Scientist: The target is a polymerase beta nucleotidyltransferase domain-containing protein. The site is mostly loops, including the N-terminal stretch, with a few helical residues.

The target sequence is: MSLPDKNRFGLTARDMQTLREIFDQYPEVKTVVVFGSRAKGTFAAGSDIDLAIMDRLKSEDVIRRIKSALDDSTLPYFVDLVGYHFLQDAAFKEHIDRVGVDLFCRGN

The starting 94-residue minibinder is: GPEEELEELERDLRRELEEFKEEFRRRFGDKFEEQLEEFERRLLQTIQSPLARLAPDAAAGNETPEERKEKIERAKKYFGKAMANSMEDVAAQQ

A model of the two together, with the target as the first chain:
């Protein structure tokens, strides 16, 4: 008996499936990237999952709905989910551009 | 105060961990004791960051009582999810 393998983000296959299933329910979400410590490989065991929706969204309503769905799921991490095009901080956007790694891509 | 709340949370989480270990052994027996010890170690590691954010020094800024309560409930919730996931992982391999 061995423990479930974790990917480069420190997430199991179950964790990844939960994320994909939830994002798949929202057609306007086509690209989600991981940023922050999990993208850089510097995360601690209990680190939050930092995610950015890269699509241009009509409003932040879909972000709130996805956060709620993740909170209700089996995922044992807090997800810090932002909309890239709603961000006003240029340094924050630059960080995401520099270190962001695709987690979910609809149509691939 | 904040120190007392943190100590209470730590006691609550450790009590829940012992209950989890008892249920795990009841369900799967002693055969998987090494895996249980590894799960315990991982579970304790997953709460280090949430507990650090509740430390008095970390809370010295703009945290409201409502925000602190939410952090405590979040820590408990995610710890519970991690324990349940560990149980399901073993069950799925049986």
């Amino acid at each position: 008996m061995s423990l479930p393998d974790k990917n480069r983000f420190g997430l199991t296959a179950r964790d990844m499936q939960t994320l994909r299933e939830i994002f798949d329910q929202y057609p306007e979400v086509k690209t989600v990237v991981v940023f922050g410590s999990r993208a850089k490989g510097t995360f601690a065991a209990g680190s939050d999952i930092d995610l950015a929706i890269m699509d241009r969204l009509k409003s932040e309503d879909v972000i709130r709905r996805i956060k709620s769905a993740l909170d209700d799921s089996t995922l044992p991490y807090f997800v810090d989910l932002v909309g890239y095009h709603f961000l006003q901080d240029a340094a924050f956007k630059e960080h995401i551009d520099r270190v962001g790694v695709d987690l979910f891509c609809r149509g691939n | 105060g904040p120190e007392e709340e943190l100590e209470e949370l730590e006691r609550d989480l450790r009590r829940e961990l012992e209950e989890f270990k008892e249920e795990f052994r009841r369900r799967f027996g002693d055969k998987f004791e090494e895996q249980l010890e590894e799960f315990e170690r991982r579970l304790l590691q997953t709460i280090q960051s949430p507990l650090a954010r509740l430390a008095p020094d970390a809370a010295a800024g703009n945290e409201t009582p409502e925000e602190r309560k939410e952090k405590i409930e979040r820590a408990k919730k995610y710890f519970g999810k991690a324990m349940a996931n560990s149980m399901e992982d073993v069950a799925a391999q049986q």

Colleague: Binder helix 2 lies against the target's Met1 and Leu3, while helix 3 meets its Arg14 and the stretch from Asp71 to Phe78. All structures and binding outcomes here are predictions, with no measurements behind them.

Scientist: What does V90Q do in helix 3?

Colleague: Computed binding goes down. Binder Val90 only grazes target Met1, and the glutamine cannot be placed reliably, so the cause is uncertain. The start remains the current lead.

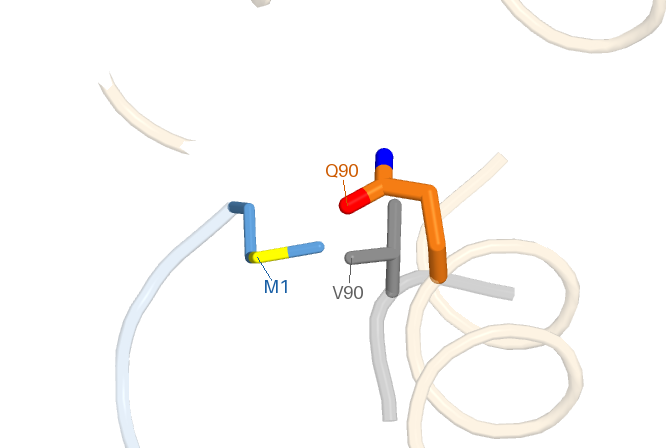
V90Q near target Met1, with the old side chain gray, the new one orange and target residues blue. Each close-up shows one of several predicted models, with close polar atoms joined by dashes; the text counts only contacts that most of the models share.

Scientist: And F39I, in helix 2?

Colleague: It is predicted to bind far better and becomes the current lead. Both side chains rest against target Leu3, so perhaps the smaller, branched isoleucine fits that leucine more snugly. Elsewhere, binder Gln93 loses contact with target Met1.

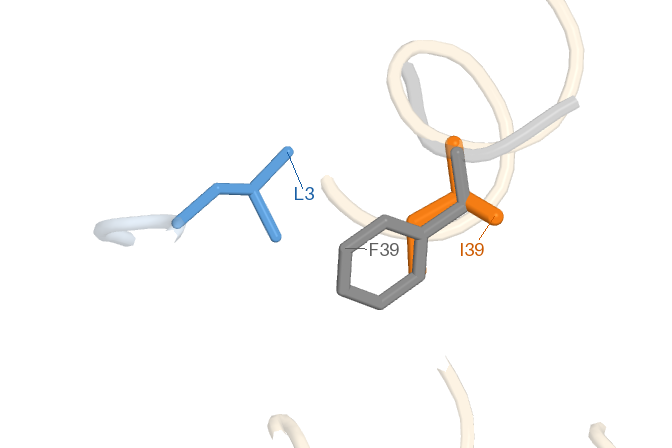
F39I beside target Leu3.

Scientist: On that background, what about E34K/I39V/R53M?

Colleague: Predicted binding is about unchanged, so none is kept. Binder Val39 still meets target Leu3, while position 34 loses a faint touch on target Met1 and position 53 its salt bridge to target Asp48. Individual effects could be small or could cancel.

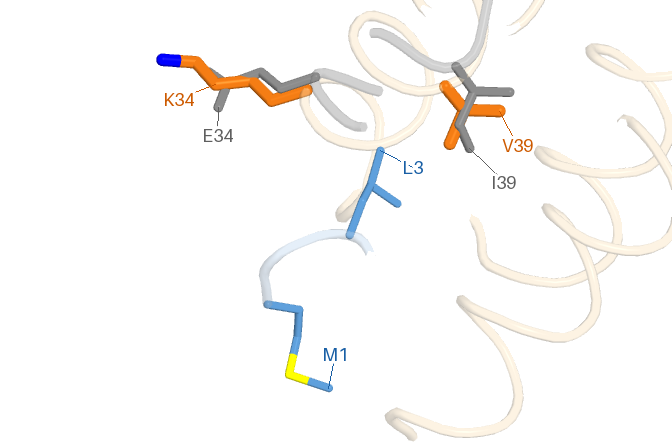
I39V and E34K with target Met1 and Leu3.

Scientist: How does I39T fare?

Colleague: Computed binding drops sharply. Threonine has no lasting hold on target Leu3, probably being too short and polar for it. Binder Asp89 also leaves target Pro4, although binder Glu88 gains a salt bridge to target Arg14.

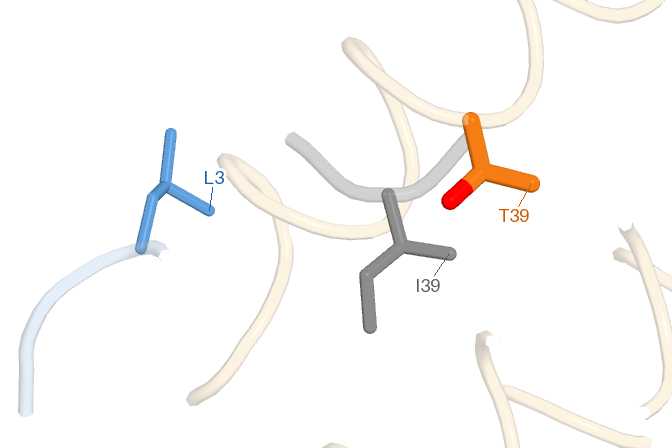
I39T beside target Leu3.

Scientist: What happens with Y78R in helix 3?

Colleague: It is predicted to bind worse. Arginine still lies against target Pro76, Tyr77 and Phe78 but lacks tyrosine's hydrogen bond to target Asp71. That loss may outweigh a new salt bridge from binder Lys77 to target Asp72.

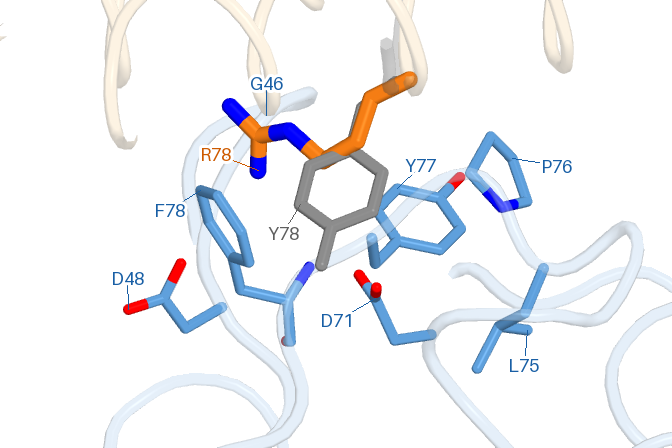
Y78R with target residues including Asp71, Pro76, Tyr77 and Phe78.

Scientist: And the charge reversal R42E in helix 2?

Colleague: Computed binding holds about level, so arginine stays. Glutamate keeps the contact with target Leu3 and adds a salt bridge to target Lys6. Binder Gln93, however, loses its hydrogen bond to the target's Ser2 backbone, possibly offsetting the gain.

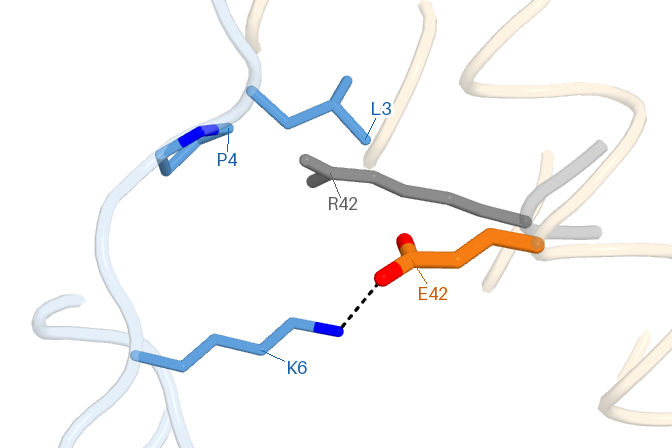
R42E with target Leu3, Pro4 and Lys6.

Scientist: What does I39K give?

Colleague: Predicted binding is reduced. Lysine still reaches target Leu3, but its charge probably suits that nonpolar neighbor less well. Binder Gln35 also loses its packing against target Met1, and binder Gln93 its bond to target Ser2.

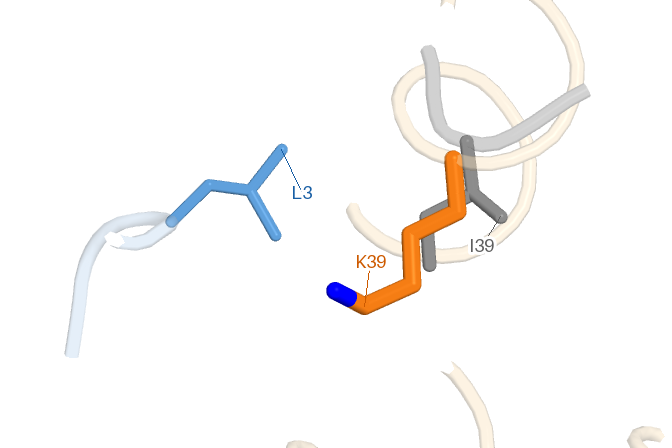
I39K beside target Leu3.

Scientist: How about R42K?

Colleague: Computed binding goes down. Both residues are positive and both touch target Leu3, so the contacts don't explain the difference.

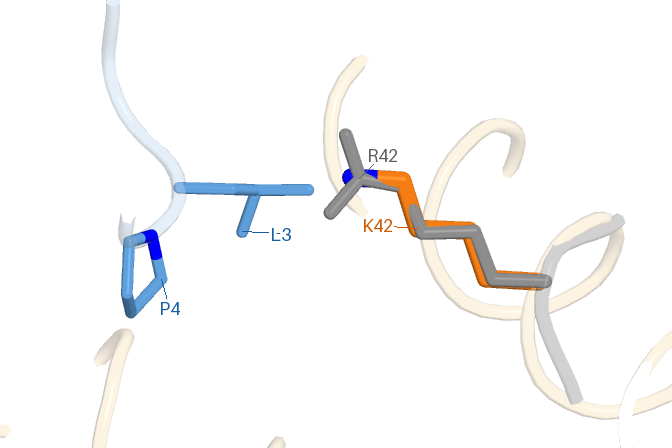
R42K with target Leu3 and Pro4.

Scientist: And R74F in helix 3?

Colleague: That variant is predicted to bind far worse. Phenylalanine sits against target Phe78 as arginine does, leaving no obvious cause in the contacts. The position may prefer a flexible, positive side chain to a rigid ring.

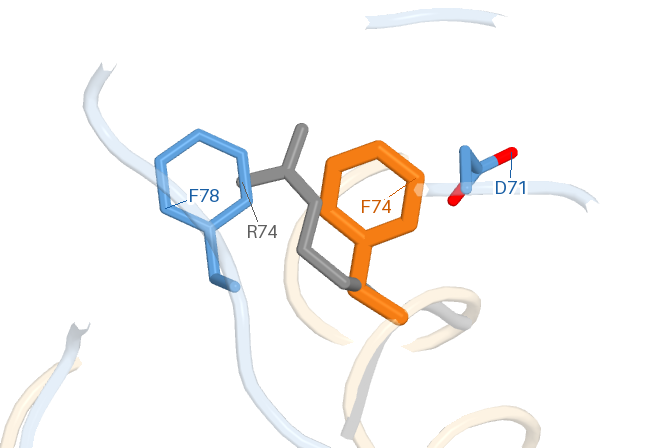
R74F with target Asp71 and Phe78.

Scientist: What comes of R42E/R74K/Q93L?

Colleague: Computed binding goes up greatly, and all three join Ile39 in the current lead. Binder Glu42 gives up target Leu3 for a salt bridge to Lys6, and binder Lys74 stays against target Phe78. In helix 3, Leu93 trades a backbone hydrogen bond for packing against target Met1 and Ser2.

Binder Gln35 also shifts its packing from target Met1 to Leu3 while bonding to Met1's backbone, and binder Thr46 meets target Gly46. No single swap can take the credit, and R42E alone makes little difference.

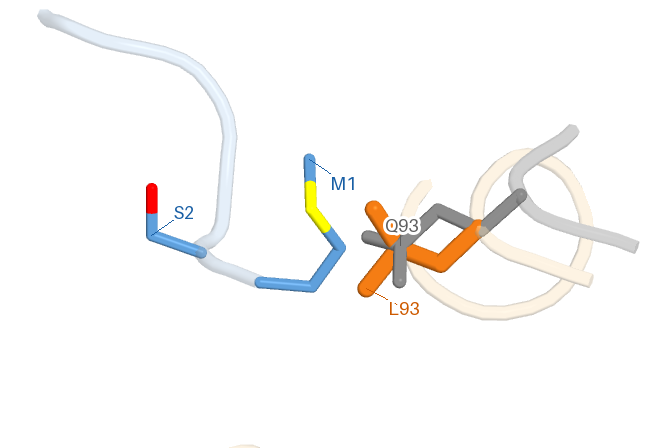
Q93L with target Met1 and Ser2.

Scientist: From there, what does E23R/Q35E/K77R do?

Colleague: Predicted binding barely moves, and the current lead stands. Position 23, in helix 1, makes no lasting target contact either way. Binder Glu35 keeps target Leu3 but loses the bond to Met1's backbone, while binder Arg77 preserves lysine's salt bridge and backbone hydrogen bond to target Asp71.

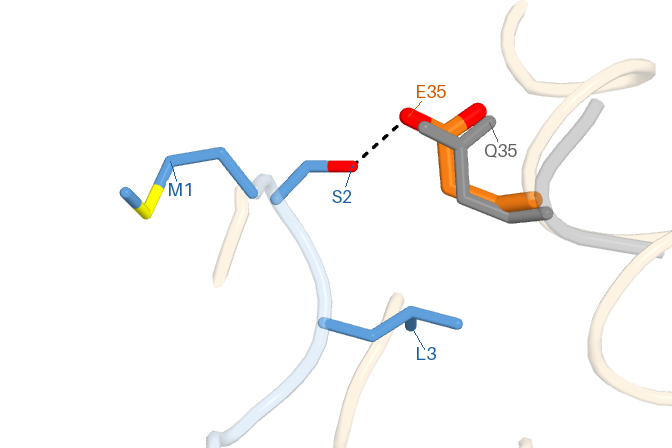
Q35E with target Met1, Ser2 and Leu3.

Scientist: And the trial with E42L/A75T/K77H?

Colleague: It is predicted to bind worse. Binder Leu42 cannot form the salt bridge to target Lys6, and binder His77 keeps only the backbone bond to target Asp71. Position 75 loses its light touch on target Phe78. Binder Ser49, Arg53 and Lys81 also lose contacts, though Lys81 gains a bond to the target's Leu70 backbone, so the blame can't be assigned.

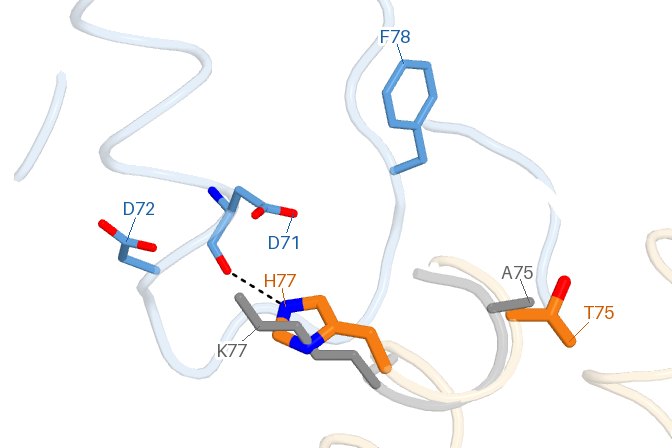
K77H and A75T with target Asp71, Asp72 and Phe78.

Scientist: What about S49A/A60E/K81R?

Colleague: Computed binding falls. In helix 2, Ala49 lacks serine's hydrogen bond to the target's Gly46 backbone, while loop position 60 stays off the interface. In helix 3, Arg81 retains lysine's contacts, but Tyr78 loses its bond to target Asp71. Either lost bond might contribute.

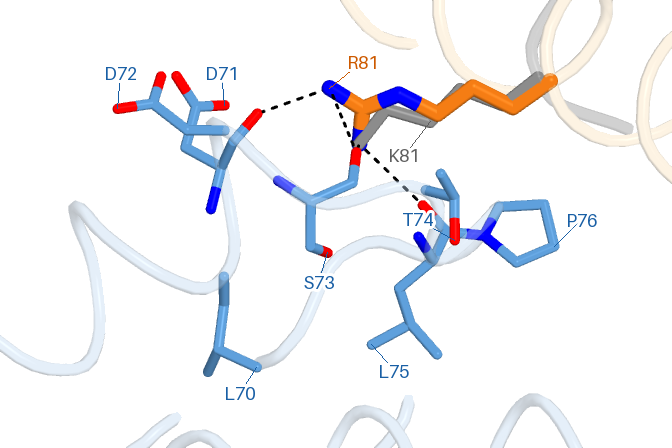
K81R with the target stretch from Leu70 to Pro76.

Scientist: How does I72R, in helix 3, turn out?

Colleague: Predicted binding is essentially unchanged, and the swap is left behind. Neither side chain engages the target steadily, though binder Arg53 slips off target Phe78.

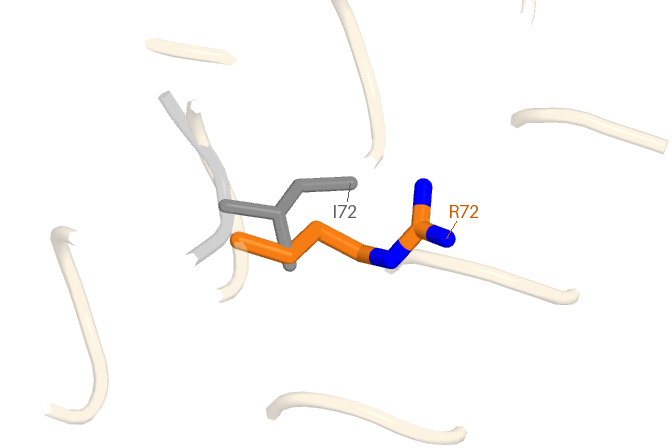
I72R, with no target residue near enough to draw.

Scientist: And L93M?

Colleague: It is predicted to bind about equally, so leucine stays. Methionine covers the same target residues, Met1 and Ser2, suggesting that either nonpolar chain serves.

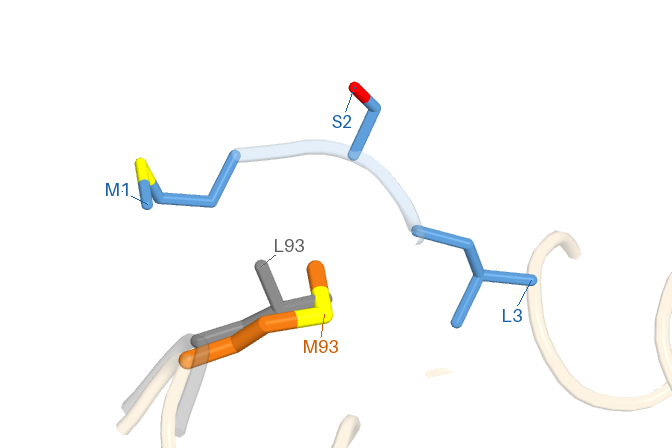
L93M with target Met1, Ser2 and Leu3.

Scientist: What does K81F do?

Colleague: Predicted binding is reduced. Binder Lys81 donates hydrogen bonds to the backbone of target Asp71, Ser73 and Leu75 while lying along Thr74 and Pro76. Phenylalanine keeps the packing but has no side-chain donor, which likely accounts for the decline.

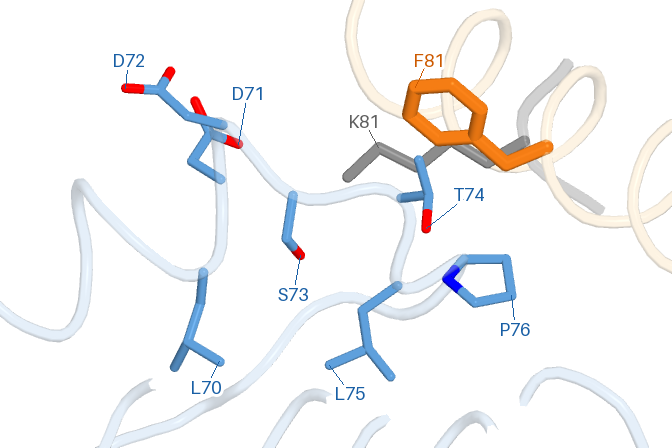
K81F with the target stretch from Leu70 to Pro76.

Scientist: And K77M?

Colleague: Computed binding stays about the same, and lysine is retained. Methionine rests against target Asp71 without the salt bridge or backbone hydrogen bond. Those may add little overall, since charged groups must shed water to pair.

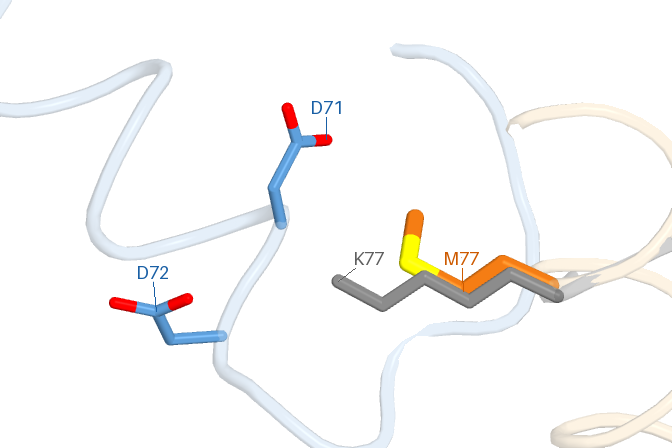
K77M with target Asp71 and Asp72.

Scientist: What happens with P50F in helix 2?

Colleague: Predicted binding is greatly improved, making this the current lead. Proline has no steady target partner, whereas phenylalanine reaches target Phe78. Binder Glu42 now touches target Ala45, and binder Gln45 and Ser49 bond to that alanine's backbone, with Ser49 giving up its bond to target Gly46. Aromatic packing probably helps, and removing proline may also let the helix settle.

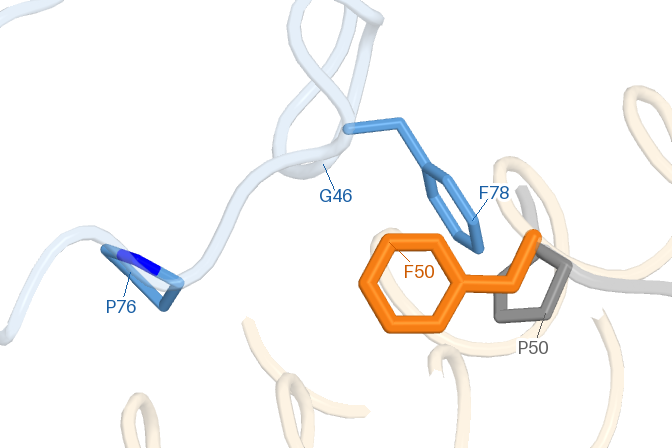
P50F with target Gly46, Pro76 and Phe78.

Scientist: And E38D, in the same helix?

Colleague: Computed binding shows little change, so glutamate stays. The shorter aspartate only brushes target Leu3, which suggests that glutamate's packing there matters little.

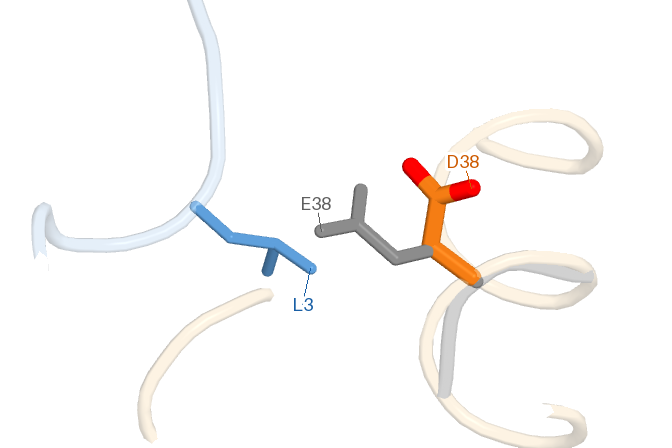
E38D beside target Leu3.

Scientist: Which design comes out best overall?

Colleague: The one carrying F39I/R42E/P50F/R74K/Q93L. It is predicted to bind far better than the start, with a confidently modelled interface.

Its sequence is: GPEEELEELERDLRRELEEFKEEFRRRFGDKFEEQLEEIERELLQTIQSFLARLAPDAAAGNETPEERKEKIEKAKKYFGKAMANSMEDVAALQ

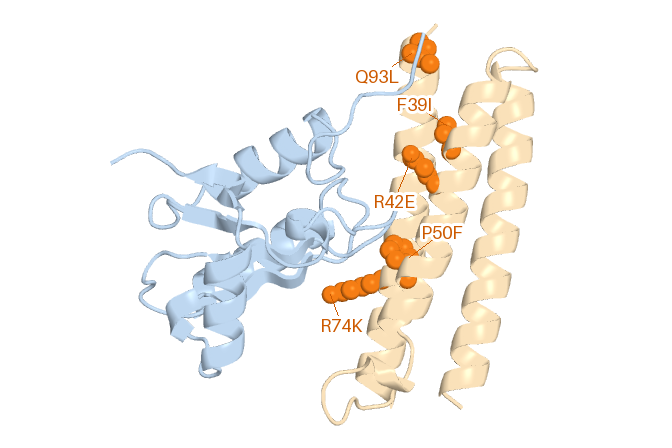
The final complex, with the target pale blue, the binder pale orange and side chains that differ from the start as orange spheres.

Scientist: So what does this target want from a binder?

Colleague: The predictions favor well-fitted nonpolar contacts: isoleucine at binder position 39 against target Leu3, and phenylalanine at 50 against target Phe78. Leucine or methionine serves at 93, over target Met1 and Ser2. They also favor hydrogen-bond donors, with binder Tyr78 reaching target Asp71 and binder Lys81 holding the neighboring target backbone. Binder Glu42, opposite target Lys6, and binder Lys74 belong to the best design, though neither shows a benefit alone. Binder positions 38, 72 and 77 tolerate the single swaps tried.

On the binder, the predictions argue against threonine, lysine or phenylalanine at 39, lysine at 42, proline at 50, phenylalanine at 74 or 81, arginine at 78 and, less certainly, glutamine at 90.